Biochemist: The target is a haemin-degrading HemS/ChuX domain-containing protein: MTDVHQFFGLLRKYQLSRQQAFRLVSDDLACRVDRHALPSLLETVRGEGNEIMIFVGNRGCVQIFTGALEKLAPMRGWLNIFNTTFTLHLREESVDEVWVTRKPTSDGHVTSVELFAKDGTQIAQLYGQRSGAPSRRNGASSRPPDP

The starting antibody Fv, numbered sequentially along each chain, is: VH: QVQLQESGAELVRPGASVKLSCKASGYTSPYNYMNWVKQRPGQGLEWIGNIDVNDGEINYNQKFKDKATLTVDKSSNTAYIQLSSPTSEDSAVYYCTRDDGEVTYWGQGTTLTVSA VL: DIQLTQSPALMSASPGEKVTMTCSASSSIYVVYWYQQKPRSSPKPWIYLTNDLASGVPARFSGSGSGTSYSLTISSMEAEDAATYYCQQGYTYPDTFGGGTKLELK

Co-folded model of the target and the binder:
């Protein structure tokens, strides 16, 4: 398990935010995307039935969802996910930067979508499935990455 | 369940400003937009705008921006629409609506009649 | 603004007939909402999120579609289904409604 430790090590060694580190690595490891493309990215995940993990948290807690997306409904400036036992309301205006990352693991790569507010606060992280082969960007997940 | 109770029917003369109300109850979602919709007799539905009952953010349909003023009283969970300088074209049923992110709930409608 | 065009504007059907009406969007949307309105009544939620039936809506109703093309289907017409049906989008401001399909009992 090297990806998370290597990334945190980079952050500590150079006193970098996650966004600063993303800007320094090559585009095949971290790529900024147009924040207005986020509904399309998520619709692809939903339409293909890919399982993902969604992390929403703060200094005191993290809420984790694992599964495929059932309904995606962007509406009135909100991007909404309606699953049977999980609901997420994401205010699109609050999202400043969207990064797609490929993080190496011992078995291949984990693709993530990371959302940041204008002040650098991390809003959410979405993780695709870990695999023994490169996973697709914005990919599926049936297992979480190591924290 | 969500209940939307609108104010009673109004008959006004042209130019006499009017304010309609919509009181919500049973609503627990943090997704908190109250919408207003106009329907003239025998006509379809027009979205006027909405207001976030939590922070007061307003979105107007451009067509109604100079006609309607949306406000909210969070303490009573009541939204208002004020129509300035009404004309006969403002005679309609005005609905308030609110959704929980999935289903949209409708008030019973308030009939406004503007007569010369 | 996203315009919703409902077709047909007026239709009739005999009891037992299959009814299909459409809602076309001027640009791609993600979901559509359907409402049933009878005279002297407010619109009632009928189908939400494209294909989910609102509470109390009979199973003979269904919704489908994606992108710019959506439909409401009644598998077997009943007299109580005579009403005007409206579609709505809330994807972009301003919210818009279709012009309605008036369904009459033959």
């Amino acid at each position: 398990m090297t990806d998370v430790h290597q990334f945190f090590g980079l952050l500590r060694k150079y006193q970098l935010s996650r966004q600063q580190a993303f800007r320094l690595v090559s585009d095949d490891l971290a790529c900024r995307v147009d924040r207005h493309a986020l509904p399309s990215l998520l619709e692809t995940v939903r339409g293909e039935g890919n399982e993902i993990m969604i992390f929403v948290g703060n200094r005191g807690c993290v809420q984790i969802f694992t599964g495929a997306l059932e309904k995606l409904a962007p509406m009135r400036g909100w991007l909404n996910i309606f699953n049977t036992t999980f609901t997420l309301h994401l205010r699109e205006e609050s999202v400043d930067e969207v990064w797609v990352t490929r993080k190496p693991t011992s078995d291949g790569h984990v693709t993530s979508v990371e959302l940041f507010a204008k002040d650098g606060t991390q809003i959410a992280q979405l993780y695709g499935q870990r695999s023994g082969a490169p996973s697709r960007r914005n990919g599926a997940s049936s297992r979480p990455p190591d924290p | 369940q969500v209940q939307l109770q609108e104010s009673g029917a109004e008959l006004v003369r042209p130019g006499a400003s009017v304010k309609l109300s919509c009181k919500a109850s049973g609503y627990t979602s943090p997704y908190n937009y109250m919408n207003w919709v106009k329907q003239r007799p025998g006509q379809g539905l027009e979205w006027i705008g909405n207001i976030d009952v939590n922070d007061g953010e307003i979105n107007y349909n451009q067509k109604f921006k100079d006609k309607a003023t949306l406000t909210v009283d969070k303490s009573s969970n009541t939204a208002y629409i004020q129509l300035s300088s009404p004309t006969s074209e403002d005679s309609a049923v005005y609905y308030c609506t609110r959704d929980d992110g999935e289903v949209t709930y409708w008030g019973q409608g308030t009939t406004l009649t503007v007569s010369a | 603004d996203i315009q919703l065009t409902q077709s047909p504007a007026l239709m009739s059907a005999s009891p037992g007939e299959k009814v299909t009406m459409t809602c076309s969007a001027s640009s791609s949307i993600y979901v559509v909402y359907w409402y049933q309105q009878k005279p002297r009544s407010s619109p009632k939620p009928w189908i939400y999120l494209t294909n989910d039936l609102a509470s109390g809506v009979p199973a003979r109703f269904s919704g489908s579609g994606s992108g710019t093309s959506y439909s409401l289907t009644i598998s077997s017409m009943e007299a109580e289904d005579a009403a005007t049906y409206y579609c709505q989008q809330g994807y972009t401001y301003p919210d818009t409604f279709g012009g309605g399909t008036k369904l009459e009992l033959k």

Structural biologist: Every structure here is predicted, and every outcome comes from comparing predicted interfaces, not from measurement.

Biochemist: With H: and L: marking the antibody's chains and target residues left unprefixed, what does L:Val31→Pro + L:Asp52→Val + L:Gly90→Trp do?

Structural biologist: Predicted affinity falls, so the starting design remains the parent, our running best. There, L:Val31 touches Ala73, L:Asp52 forms a salt bridge with Lys71, and L:Gly90 shares a backbone hydrogen bond with Arg76. The variant cannot be placed reliably, so its contacts are unknown.

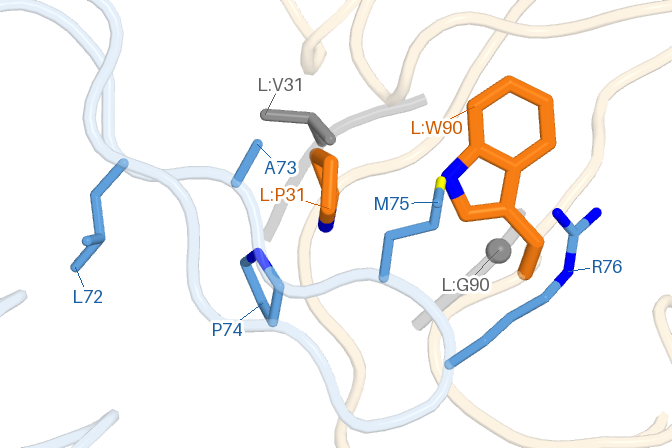
L:Gly90→Trp and L:Val31→Pro near Ala73 to Arg76, with old side chains gray, new ones orange and target residues blue. Each close-up shows one of several predicted models, with close polar atoms joined by dashes; only those that persist from model to model count as bonds in the text.

Biochemist: What about H:Asp99→Trp?

Structural biologist: Predicted affinity holds level, and the parent stays. A salt bridge to Arg76 gives way to packing against Met75, while L:Tyr30 leaves Pro39. The new nonpolar contact may offset those losses.

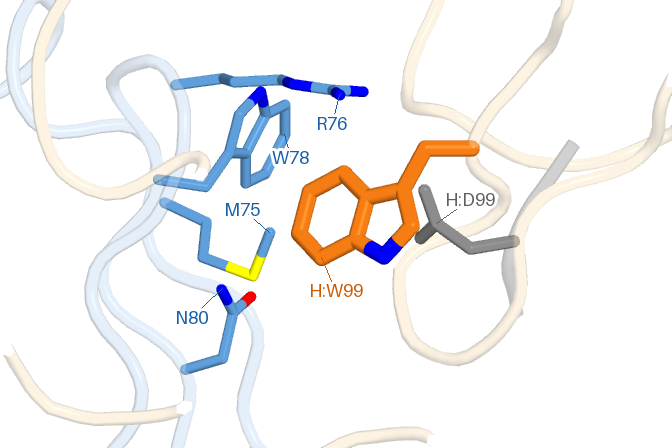
H:Asp99→Trp beside Met75, Arg76 and Trp78.

Biochemist: And H:Tyr31→Leu, in the first heavy-chain loop?

Structural biologist: Predicted affinity rises, making this the new parent. Leucine lies against Trp78 and His89 just as tyrosine did, so the aromatic ring seems dispensable. L:Asp95 also gains packing against Arg76, though the contacts don't clearly explain the improvement.

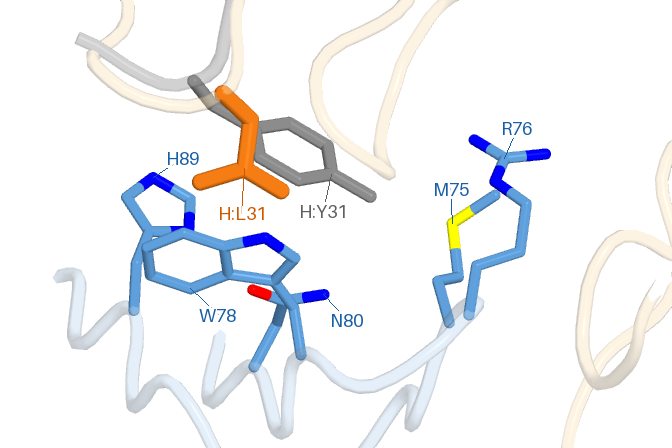
H:Tyr31→Leu beside Trp78 and His89.

Biochemist: How does H:Ser29→Asp + L:Val31→Tyr + L:Gly90→Ile fare?

Structural biologist: It raises predicted affinity, and all three swaps carry forward. H:Asp29 hydrogen-bonds to His89, which serine only grazed. L:Tyr31 keeps the Ala73 contact and reaches Pro74, bonding to its backbone, while L:Ile90 and H:Tyr33 settle against Met75. These gains probably outweigh packing lost at Glu43, Phe82 and Arg76, but no single swap can take the credit.

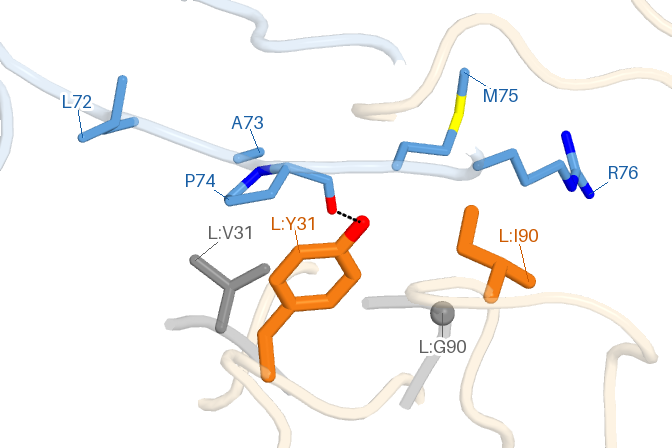
L:Val31→Tyr and L:Gly90→Ile along Ala73, Pro74 and Met75.

Biochemist: What comes of H:Asp29→Phe + H:Asp99→Glu + L:Tyr31→Pro?

Structural biologist: Predicted affinity falls sharply. Glutamate preserves the Arg76 salt bridge, but phenylalanine loses His89, and proline, with no hydrogen bond to donate, only brushes Pro74. H:Tyr33 also loses its Met75 contact and its bond to Trp78, and the bridge from H:Asp55 to Arg91 breaks. The damage appears widespread.

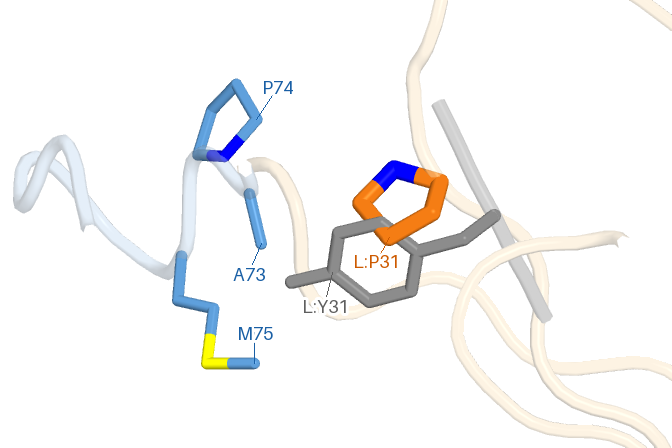
L:Tyr31→Pro beside Ala73, Pro74 and Met75.

Biochemist: What does H:Glu102→Val do in the third heavy-chain loop?

Structural biologist: Predicted affinity is about the same, so the swap is dropped. Either side chain rests against Phe82, suggesting that this contact needs no charge. H:Tyr33 slips off Met75 and H:Asp55 loses Arg91, without evident net cost.

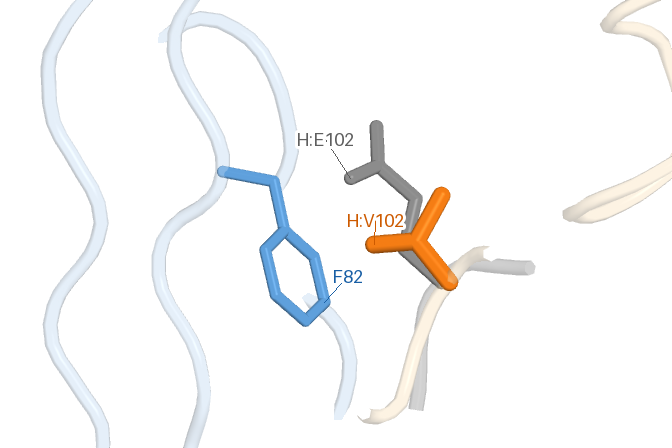
H:Glu102→Val next to Phe82.

Biochemist: And the trial with H:Asn35→Arg?

Structural biologist: There is a steep fall in predicted affinity. The parent's asparagine hydrogen-bonds to Arg76. A long, positive side chain could crowd and repel that arginine, but the variant has no dependable binding geometry to confirm it.

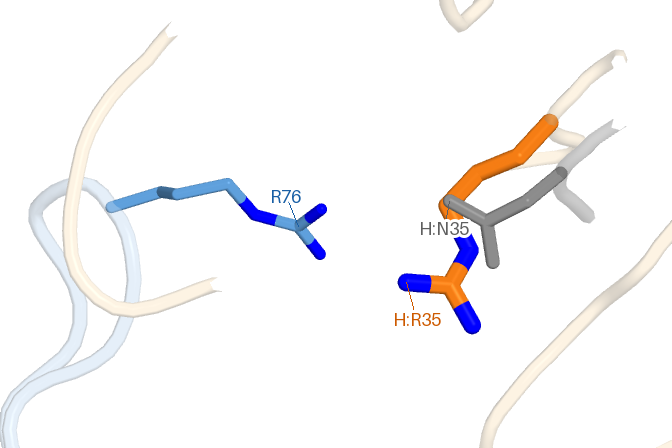
H:Asn35→Arg next to Arg76.

Biochemist: What happens with H:Tyr33→Glu + H:Asp100→Tyr + L:Tyr91→Phe?

Structural biologist: Predicted affinity falls. Glutamate gives up tyrosine's packing against Met75 and Trp78 and its hydrogen bond to Trp78, a plausible cause. H:Tyr100 finds no stable partner where aspartate was already marginal, and L:Phe91 retains the Pro74 and Arg76 contacts. Elsewhere, H:Glu102 gains a bridge to Lys71 while H:Asp55 loses Arg91.

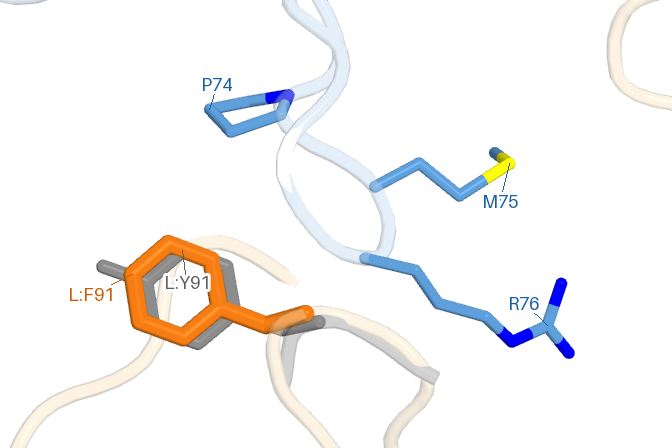
L:Tyr91→Phe beside Pro74, Met75 and Arg76.

Biochemist: How about H:Tyr33→Phe + L:Ile90→Leu + L:Tyr91→Phe?

Structural biologist: Predicted affinity hardly moves, and the parent stands. H:Phe33 cannot hydrogen-bond to Trp78 but still presses against it, hinting that the ring matters more than the hydroxyl. L:Leu90 trades Met75 packing for a backbone hydrogen bond with Arg76. L:Phe91 shifts from Pro74 to Ala73 and Met75, and L:Tyr31 moves toward Lys71 and Leu72.

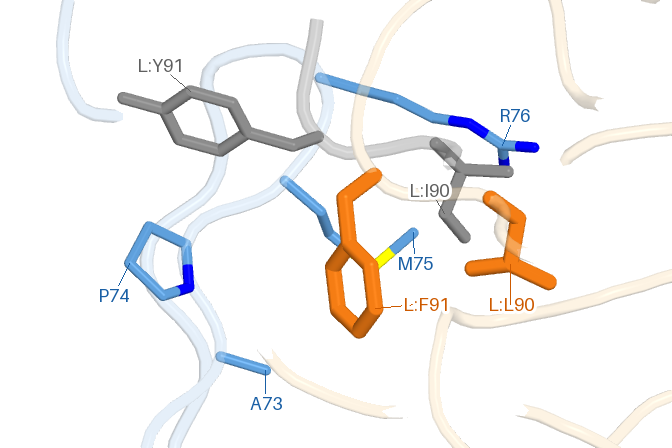
L:Tyr91→Phe and L:Ile90→Leu along Ala73 to Arg76.

Biochemist: What follows from H:Tyr33→Met + L:Asp52→Glu + L:Asp95→Val?

Structural biologist: A fall in predicted affinity. L:Glu52 still pairs with Lys71, but methionine loses the hold on Met75 and Trp78, and valine cannot replace the salt bridge to Arg76. Either loss could be responsible, as could H:Asp55 leaving Arg91 or L:Tyr31 leaving Pro74.

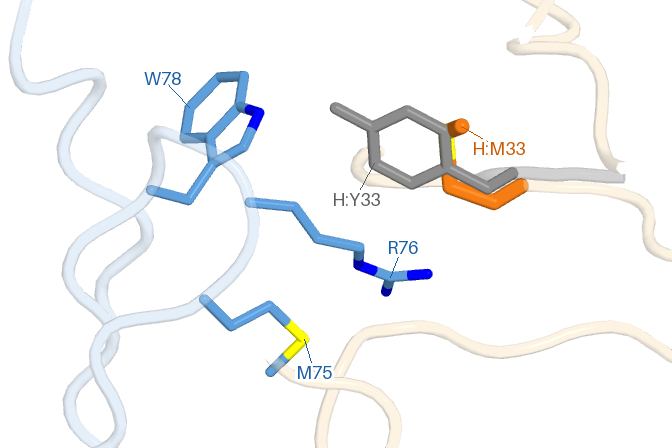
H:Tyr33→Met near Met75, Arg76 and Trp78.

Biochemist: And L:Tyr91→Leu, in the third light-chain loop?

Structural biologist: Predicted affinity is essentially unchanged, so tyrosine stays. Leucine keeps both the Pro74 packing and the hydrogen bond with Arg76. That bond joins two backbones, which may explain the tolerance for different side chains.

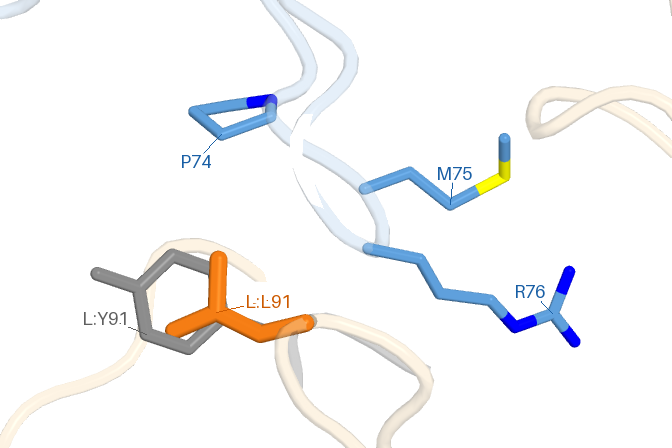
L:Tyr91→Leu beside Pro74, Met75 and Arg76.

Biochemist: What does H:Leu31→Met do?

Structural biologist: It leaves predicted affinity level and is not kept. Methionine misses Met75, which leucine touches in this parent, but covers Trp78 and His89. Both nonpolar chains seem to suit those rings.

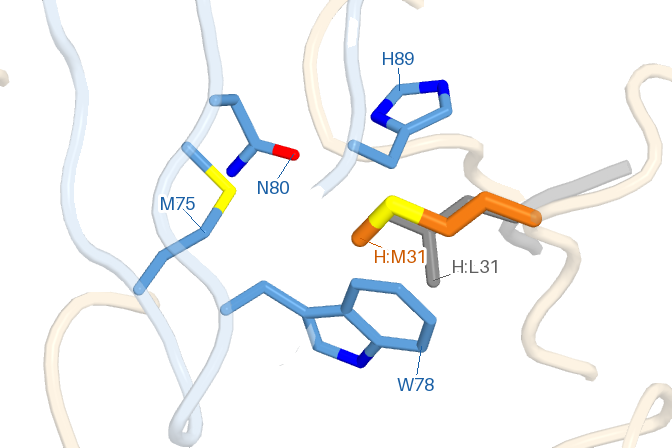
H:Leu31→Met near Met75, Trp78 and His89.

Biochemist: How does L:Leu49→Asn fare in the second light-chain loop?

Structural biologist: Predicted affinity falls a long way, and no trustworthy arrangement of the complex emerges. Leucine only skims Lys71 and Ala73 in the parent, so its target contacts don't explain an effect this large.

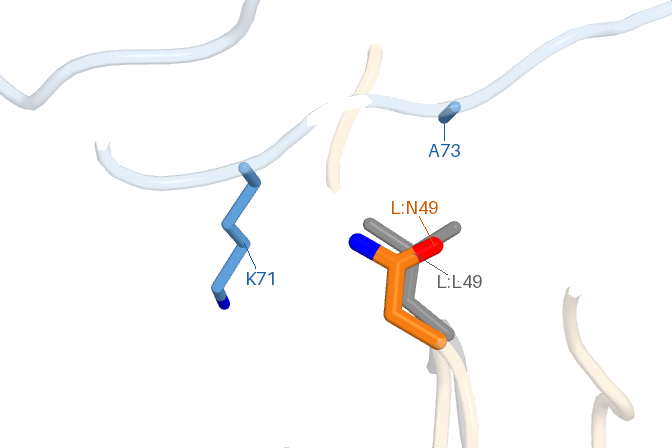
L:Leu49→Asn near Lys71 and Ala73, with the variant overlaid on the parent's pose.

Biochemist: What about H:Tyr33→Gln + L:Tyr30→Arg + L:Ile90→Arg?

Structural biologist: Predicted affinity falls. Glutamine scarcely reaches Met75 and Trp78, and although L:Arg30 still touches Pro74, L:Tyr31 loses its bond there. L:Arg90 keeps Met75 and adds packing and a backbone bond with Arg76, but brings two positive charges together. Repulsion and the missing H:Tyr33 ring may both contribute.

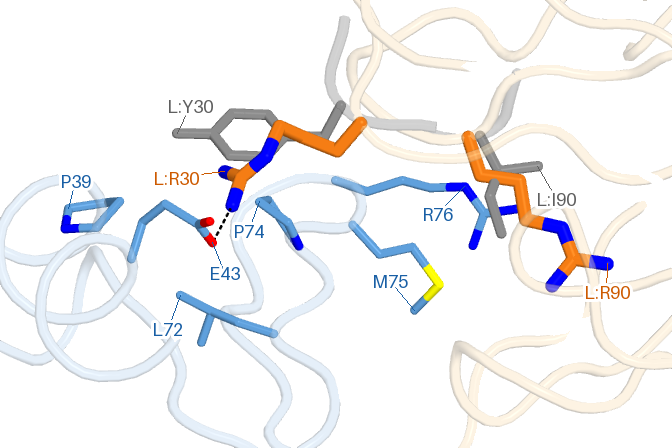
L:Ile90→Arg and L:Tyr30→Arg near Glu43, Pro74, Met75 and Arg76.

Biochemist: And H:Asp99→Ser?

Structural biologist: Here predicted affinity falls. Serine loses the Arg76 salt bridge and makes only glancing contact with Met75. The hydrogen bonds from H:Asp29 to His89 and H:Tyr33 to Trp78 also disappear. Unlike tryptophan in the earlier parent, serine may be too small to compensate through packing.

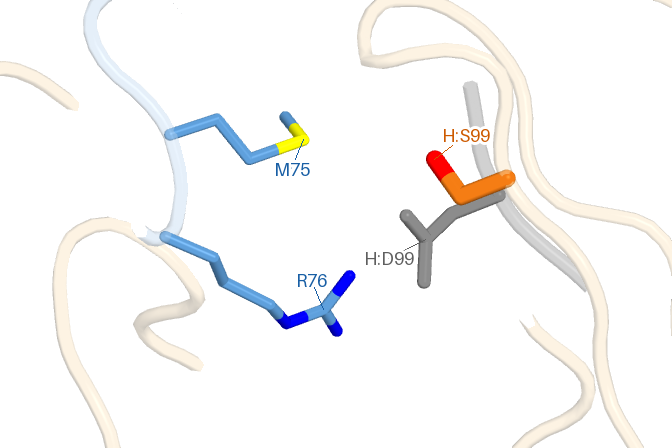
H:Asp99→Ser beside Met75 and Arg76.

Biochemist: What comes of H:Glu102→Pro?

Structural biologist: Predicted affinity rises, and this becomes the parent. Proline keeps the Phe82 contact, L:Tyr30 gains a hydrogen bond to Glu43, and L:Tyr31 reaches Met75 as H:Tyr33 leaves it. Since valine made no difference, the benefit may come from proline constraining the loop more than from removing the charge.

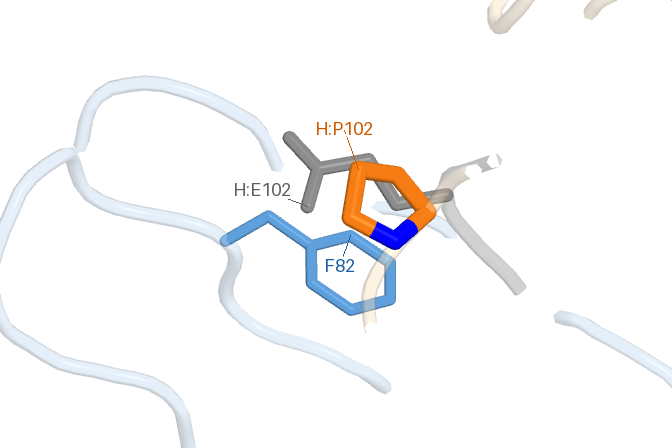
H:Glu102→Pro next to Phe82.

Biochemist: And next door, H:Gly101→Ile?

Structural biologist: Predicted affinity falls heavily. Isoleucine meets Met75, Phe82 and His89, where glycine merely brushed Phe82. However, H:Asp29 loses its packing against His89, H:Tyr33 its packing against Trp78, and L:Tyr30 its bond to Glu43. The extra bulk seems to displace more useful contacts.

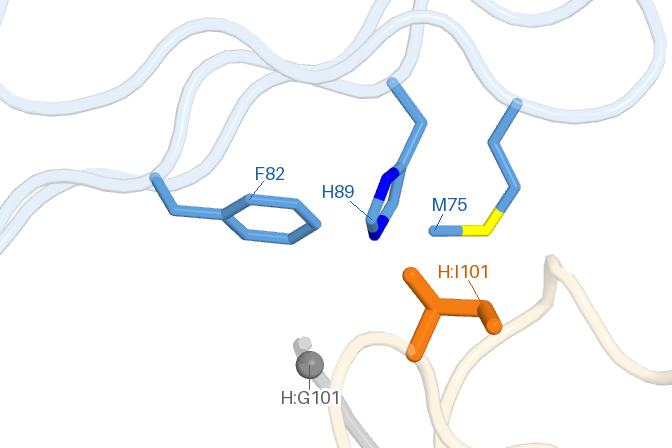
H:Gly101→Ile among Met75, Phe82 and His89.

Biochemist: Which design comes out best overall?

Structural biologist: The one carrying H:Ser29→Asp + H:Tyr31→Leu + H:Glu102→Pro + L:Val31→Tyr + L:Gly90→Ile. Its predicted affinity is far above the starting design's, with moderate confidence in the modelled interface.

Its sequence is: VH: QVQLQESGAELVRPGASVKLSCKASGYTDPLNYMNWVKQRPGQGLEWIGNIDVNDGEINYNQKFKDKATLTVDKSSNTAYIQLSSPTSEDSAVYYCTRDDGPVTYWGQGTTLTVSA VL: DIQLTQSPALMSASPGEKVTMTCSASSSIYYVYWYQQKPRSSPKPWIYLTNDLASGVPARFSGSGSGTSYSLTISSMEAEDAATYYCQQIYTYPDTFGGGTKLELK

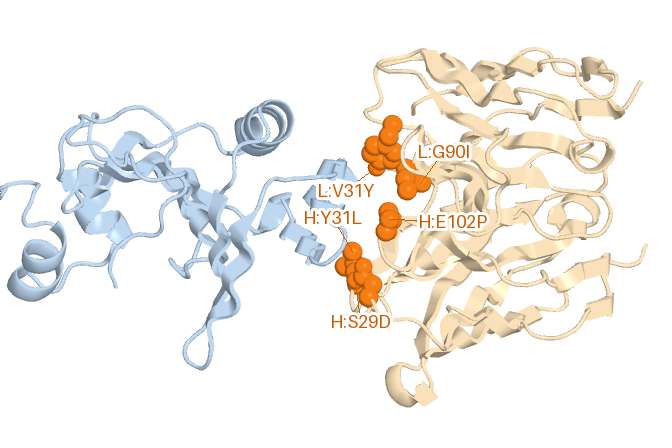
The final complex, with the target pale blue, the binder pale orange and the changed side chains as orange spheres.

Biochemist: So what does this target want from a binder?

Structural biologist: The predictions favor acidic partners for its basic residues: H:Asp99 and L:Asp95 for Arg76, L:Asp52 for Lys71, and H:Asp52 for Arg91. Around Trp78 and His89, they favor leucine or methionine at H:31 and apparently an aromatic ring at H:33, though that position only changes alongside others. Supported as a group are H:Asp29 bonding to His89, L:Tyr31 covering Ala73 to Met75, and a nonpolar L:Ile90 against Met75. Proline does best at H:102 beside Phe82, while L:91, which holds Arg76 through its backbone, accepts a ring or leucine.

They disfavor bulky isoleucine at H:101, polar asparagine at L:49, small serine at H:99 and, it seems, positive charge near Arg76. Both combinations with proline at L:31 also fare poorly. Above all, they favor weighing each new contact against what it displaces.